# Reading side-chain replacements in a minibinder for a DNA ligase BRCT domain

Target, the BRCT domain of Wolinella succinogenes DNA ligase: PQDSPIAGKSFVITGTLSAPREHFVELLTSLGAKVVSSVSKKSDFLLYGESAGSKLEKARELGVRCVNEEELGEILES

Starting minibinder, 69 residues: MSEEELRRLSRRALRTALMIILAAMGASRAAIEAVKSGEMSDEEIIRQLLRRLKDYPWVRKWLERKLRQ

Here is the predicted structure of the unmutated complex.
Amino acid sequence: PQDSPIAGKSFVITGTLSAPREHFVELLTSLGAKVVSSVSKKSDFLLYGESAGSKLEKARELGVRCVNEEELGEILES
Amino acid sequence: MSEEELRRLSRRALRTALMIILAAMGASRAAIEAVKSGEMSDEEIIRQLLRRLKDYPWVRKWLERKLRQ
Repeated sequence: PQDSPIAGKSFVITGTLSAPREHFVELLTSLGAKVVSSVSKKSDFLLYGESAGSKLEKARELGVRCVNEEELGEILES
Repeated sequence: MSEEELRRLSRRALRTALMIILAAMGASRAAIEAVKSGEMSDEEIIRQLLRRLKDYPWVRKWLERKLRQ
């Protein structure tokens, strides 16, 4: 899956999403992305849901692109 | 959403919606790859969406927005 728009990109997942976290891990990894546990300056995306908390704040402070599920859909369609 | 509405959407939007649903369901990597690769026909994609969209209202809402574009 190296030809997807997220191939080679890293994601942090936080908050409550519409499905269990592992289902989004499977989606992202099937499309060539990596899922990591901590947000850093090297993180490409933060996928956030409800009650995302401090990881969302840290991601915004570090300039990491924060996306919700709708925005992820737009990225995957591109 | 009706079958007629789904047929008016782009193939890319339909594939994206189904991939999201399959991932949310915990489908195998092989099933998700079949949708991504284009091995699954447009008719099968639409049939799967008709069966599943009732359980994924945020995906249905996203598709409805795409339909208006």

The largely helical target site combines nonpolar Phe24, Leu27, Leu31 and Leu76 with polar His23 and Ser30 and an acidic stretch of Glu69, Glu70, Glu74 and Glu77. All structures and outcomes here are computed, not measured. Each variant is compared with the working design, the best so far.

## E33Q

Q: What does E33Q do to binding?

A: It greatly enhances predicted binding and is kept. In binder helix 3, Glu33 grazes target Ser30, whereas Gln33 has no steady partner. Elsewhere, binder Met19 and Ile20 now meet target Leu31 and Leu27, and binder Ala23 gains a backbone hydrogen bond to target Ser30. Removing a negative charge may let the binder settle against this acidic target.

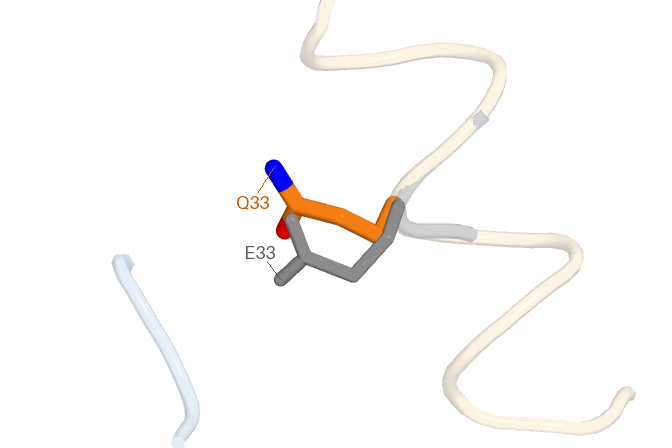
E33Q, with the old binder laid onto the new pose, the old side chain gray and the new orange; target residues, blue in close-ups, are too distant to appear. These views use one predicted model apiece and draw its polar contacts as dashes; a bond that most other predictions lack is treated as absent in the text.

## I32R

Q: Would one expect the I32R variant to bind less well than the working design?

A: No, comparable binding is expected. Binder Ile32, in helix 3, skims target Leu31, while arginine rests against target Ser30 and hydrogen-bonds to its backbone. The added bond brings no clear advantage, so Ile32 stays.

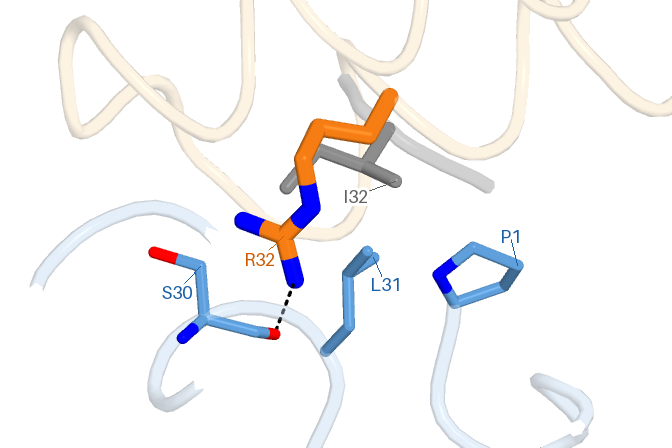
I32R beside target Pro1, Ser30 and Leu31.

## W58F

Q: How would W58F change the interaction?

A: It would greatly weaken the modelled interaction. In binder helix 5, Trp58 contacts target His23, Phe24, Leu27 and Glu69, hydrogen-bonding to the histidine. Phenylalanine lacks that hydrogen-bond donor, but the variant cannot be placed reliably, leaving the cause uncertain.

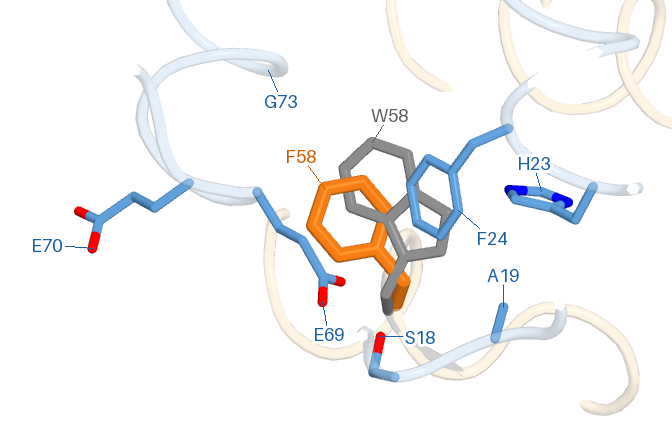
W58F laid onto the earlier pose, near target His23, Phe24 and Glu69.

## W58Y

Q: What effect does W58Y have on binding?

A: It severely impairs predicted binding. Tyrosine touches target Ala19 and Phe24 but gives up tryptophan's contacts with target His23, Leu27 and Glu69. Binder Tyr56 also leaves that histidine. Another aromatic ring evidently does not reproduce the indole's fit.

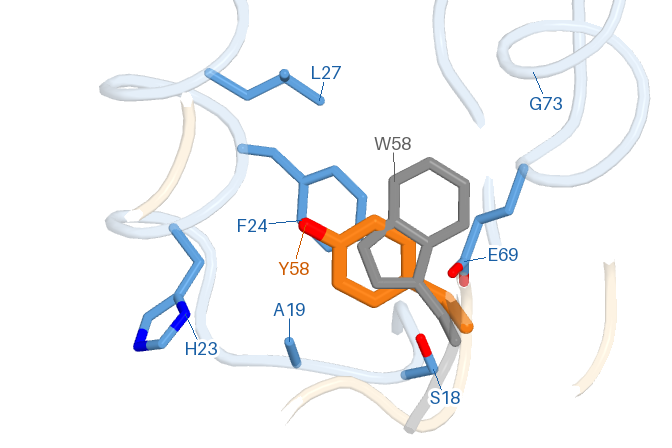
W58Y among target Ala19, His23, Phe24 and Leu27.

## A23V, A24L and K36I

Q: Is the A23V, A24L and K36I variant expected to bind less well?

A: Yes, weaker binding is predicted. In binder helix 2, Val23 and Leu24 retain target Leu27 but lose the alanines' contacts with target His23, Ser30 and Leu31. Binder Ile36 drops lysine's hydrogen bond to the target Asp3 backbone, and binder Tyr56 and Trp58 lose target His23. Crowding is plausible, but no single replacement can be blamed.

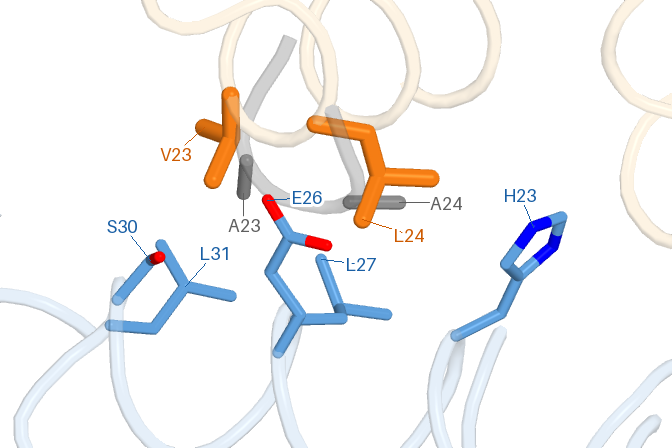
A23V and A24L facing target His23, Leu27, Ser30 and Leu31.

## R65H

Q: How would R65H alter the interaction?

A: It is predicted to weaken it sharply, leaving no dependable pose. Arg65, in binder helix 5, forms a salt bridge with target Glu70. Histidine, shorter and mostly neutral, probably cannot maintain that pairing.

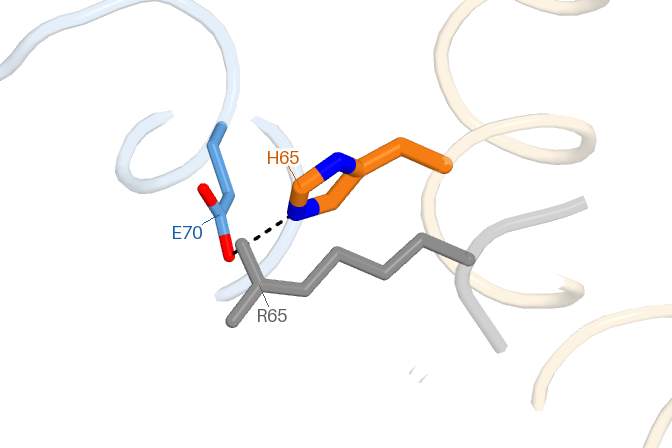
R65H beside target Glu70.

## K36S

Q: What does K36S do to binding?

A: It impairs predicted binding. Lys36, in binder helix 3, hydrogen-bonds to the target Asp3 backbone; serine, probably too short for that, only brushes target Leu31. The binder shifts, gaining contacts with target Gly73 and His23, while its Arg12, Met19 and Ile20 lose packing against target Glu77, Leu31 and Leu27, respectively.

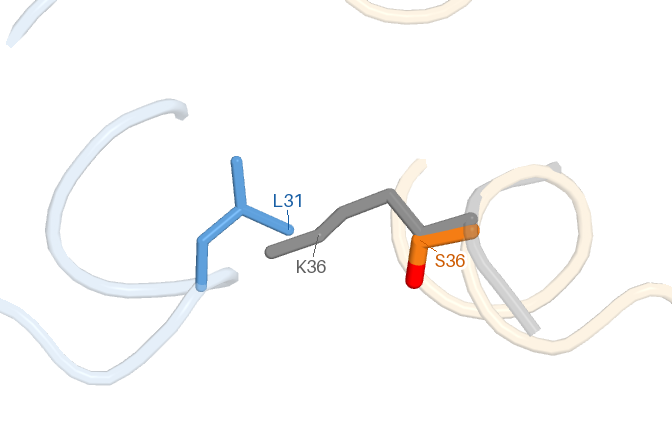
K36S near target Leu31, with the old binder laid onto the new pose.

## T16Y, W58S and W62R

Q: Would the T16Y, W58S and W62R variant be expected to bind less well?

A: Yes, much weaker binding is predicted, with no trustworthy placement. Binder Thr16 normally touches target Glu77, and binder Trp62 lies across target Gly73, Glu74 and Glu77, hydrogen-bonding to Glu74. Binder Trp58 and its bond to target His23 are also at stake, so the effects cannot be separated.

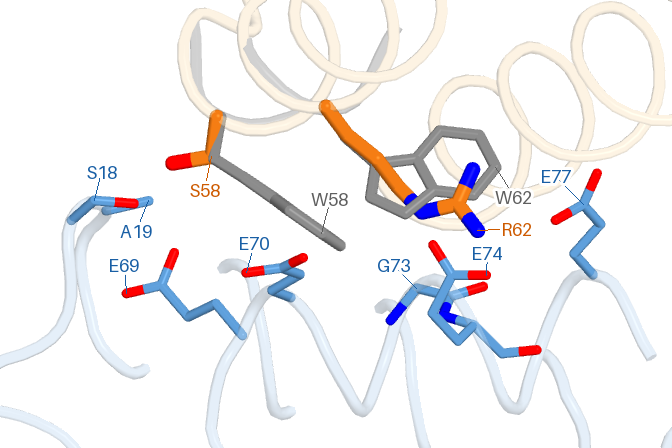
W58S and W62R laid onto the earlier pose, near target Glu69, Gly73, Glu74 and Glu77.

## I32N

Q: How would I32N change the interaction?

A: It would greatly weaken the computed interaction, and no convincing pose emerges. Binder Ile32 only grazes target Leu31, so contacts do not explain this. Since arginine is tolerated, asparagine's poorer helix-forming tendency may matter more than its polarity.

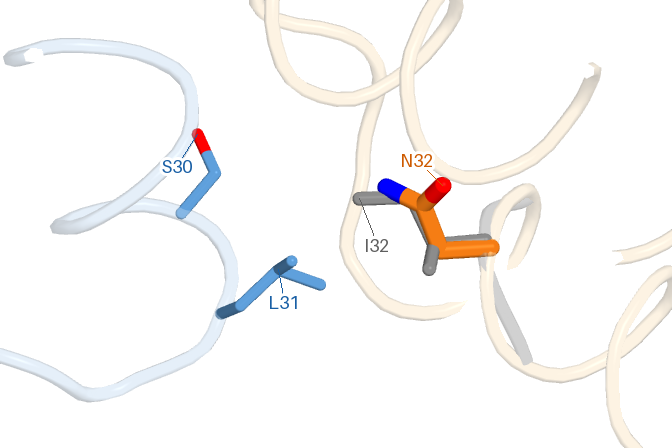
I32N laid onto the earlier pose, near target Ser30 and Leu31.

## K66F

Q: What effect does K66F have on binding?

A: It severely impairs predicted binding and leaves the pose uncertain. Lys66, in binder helix 5, forms salt bridges with target Glu74 and Glu77. An uncharged ring presumably offers these carboxylates little.

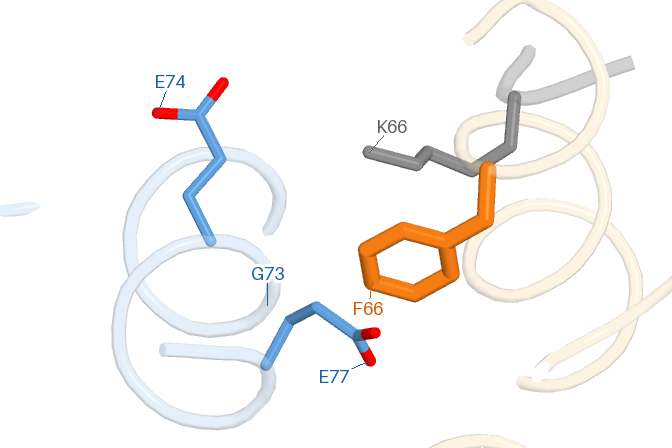
K66F beside target Gly73, Glu74 and Glu77.

## I20P

Q: Is the I20P variant expected to bind less well?

A: Yes, far weaker binding is predicted, without a reliable pose. Binder Ile20 nestles against target Leu27 and Leu76. Proline has less nonpolar reach and lacks a backbone amide hydrogen, so it may also distort helix 2.

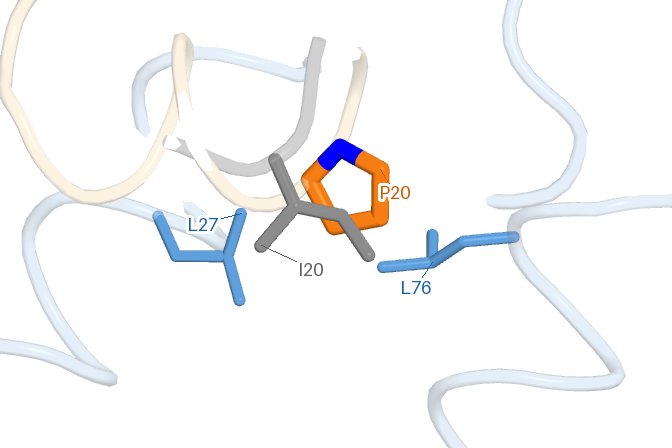
I20P laid onto the earlier pose, near target Leu27 and Leu76.

## S10W, R12K and A24N

Q: How would S10W, R12K and A24N change the interaction?

A: Together they would sharply weaken the modelled interaction. Binder loop residue Ser10 has no steady partner, but binder Arg12 hydrogen-bonds to the backbone of target Glu77 and Ser78, and binder Ala24 fits against target His23 and Leu27. The variant has no credible pose, and the responsible replacement is unknown.

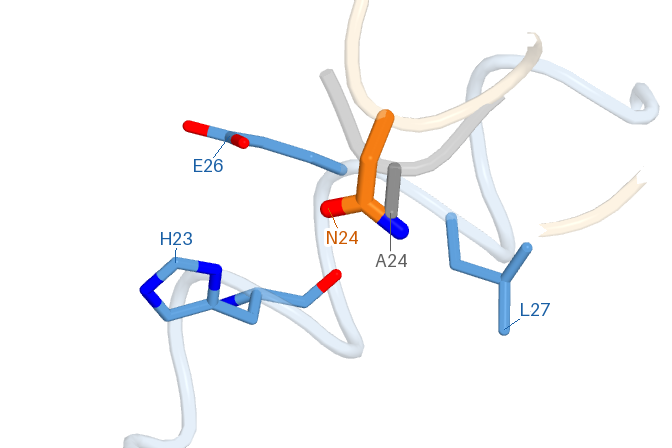
A24N beside target His23, Glu26 and Leu27.

## Y56E

Q: What does Y56E do to binding?

A: It enhances predicted binding and is carried forward. Tyr56, in a binder loop, leans on target His23, which glutamate hardly reaches. Meanwhile, binder Lys36 gains a salt bridge with target Asp3, so the benefit may be indirect.

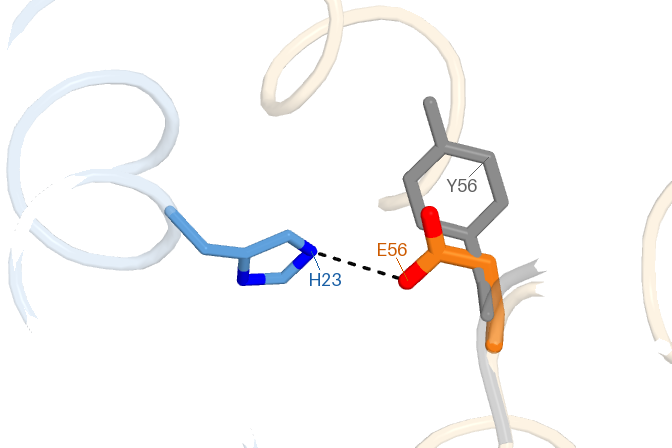
Y56E beside target His23.

## K36H

Q: Would one expect the K36H variant to bind less well?

A: Yes, much weaker binding is predicted. Histidine rests against target Ser4 and Leu31 but loses lysine's salt bridge with target Asp3. That packing apparently cannot substitute for a long, charged side chain.

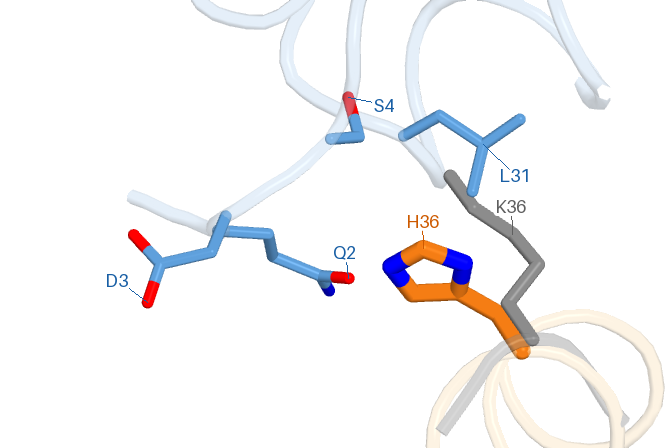
K36H near target Asp3, Ser4 and Leu31, with the old binder laid onto the new pose.

## K61R

Q: How would K61R alter the interaction?

A: The predicted strength likely wouldn't change. Lys61, in binder helix 5, has no steady partner, and arginine only skims target Ser18. Binder Arg12 loses its hydrogen bond to the target Ser78 backbone at little apparent cost. Lysine stays.

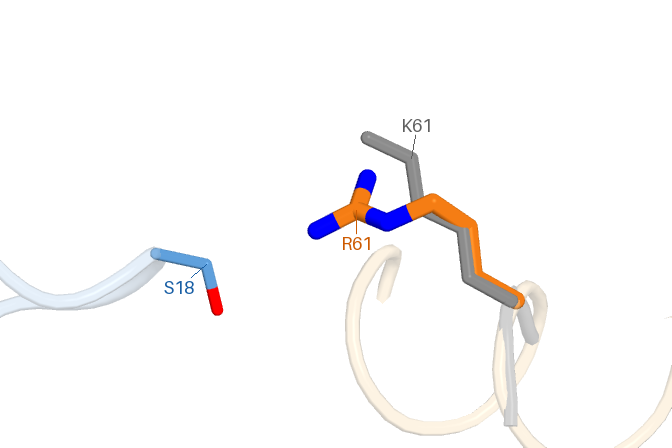
K61R near target Ser18.

## M25Q, S37N and W58A

Q: What do M25Q, S37N and W58A do to binding?

A: They enhance predicted binding, and all three are kept. Binder Met25 and Ser37 have no steady partners; Gln25 just reaches target His23, and Asn37 remains free. Binder Ala58 touches target Glu69 and Glu70, giving up tryptophan's contacts with target Phe24 and Leu27.

The pose shifts: binder Thr16 and Ile20 gain target Gly73 and Leu72, and the binder Ala24 backbone bonds to target His23, while binder Met19 and Ala23 lose contacts at target Ser30 and Leu31. Removing the bulky ring may permit this reseating, but the earlier variant containing W58S fares poorly, and credit belongs to the combination.

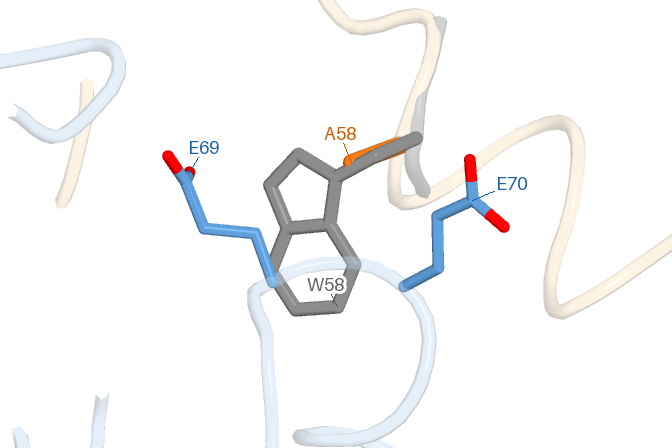
W58A near target Glu69 and Glu70, with the old binder laid onto the new pose.

## R29W

Q: Is the R29W variant expected to bind less well?

A: Yes, far weaker binding is predicted, with the placement unresolved. Arg29, in binder helix 3, forms a salt bridge with target Glu26, hydrogen-bonds to target Thr29 and touches target Ser30. A rigid, neutral indole probably cannot sustain this network.

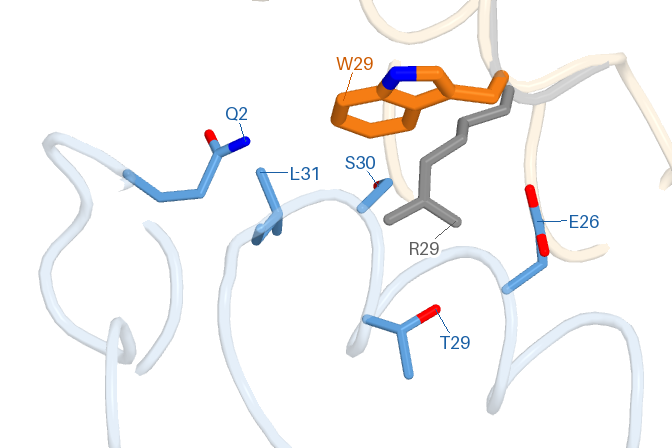
R29W laid onto the earlier pose, near target Glu26, Thr29 and Ser30.

## K36H in the updated working design

Q: How would K36H change the interaction now?

A: It would again greatly weaken the predicted interaction. Binder Lys36 now rests on target Leu31, with no salt bridge to lose. Histidine keeps that contact and adds target Pro1 and Ser4, but binder Ile20 loses target Leu72, and binder Lys61 and Arg65 each lose a bond to target Glu70. The ring may disturb seating across the interface.

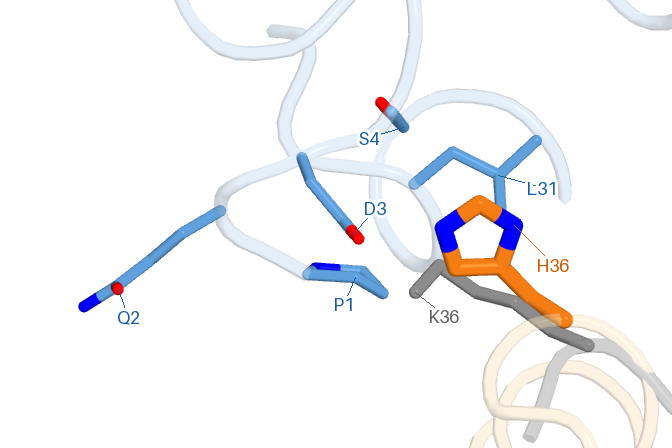
K36H among target Pro1, Ser4 and Leu31.

## What this target wants from a binder

The best design carries M25Q, E33Q, S37N, Y56E and W58A. It has a confidently modelled interface and is predicted to bind far better than the start.

Final sequence: MSEEELRRLSRRALRTALMIILAAQGASRAAIQAVKNGEMSDEEIIRQLLRRLKDEPAVRKWLERKLRQ

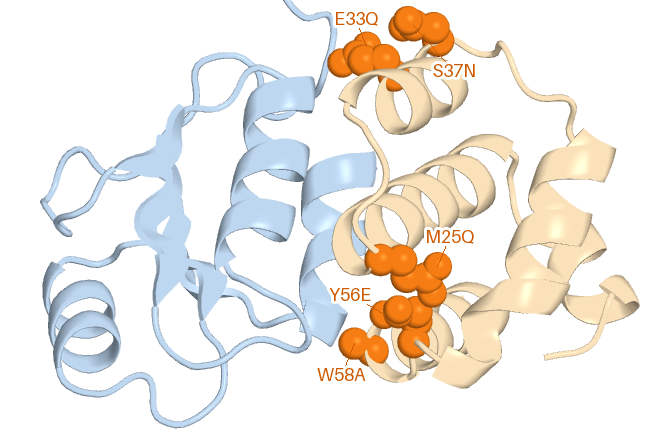
The final complex, with the target pale blue, the binder pale orange and the changed side chains as orange spheres.

The predictions favor a nonpolar center, with binder Ile20 against target Leu72 and Leu76, Thr16 alongside it, and small Ala23 and Ala24 offering their backbones to target His23. Around this, they favor long, positive side chains: binder Arg29 for target Glu26, Lys61 and Arg65 for target Glu70, and Arg12 and Lys66 for target Glu77. Binder Trp62 supplies a broad ring over target Gly73 and Glu74.

On the binder, they also favor neutral Gln33, flexible Lys36 and acidic Glu56, with Ala58 supported only alongside Gln25 and Asn37. They disfavor rings at positions 29, 36, 65 and 66, proline at 20, asparagine at 32, serine at 36, and phenylalanine or tyrosine at 58.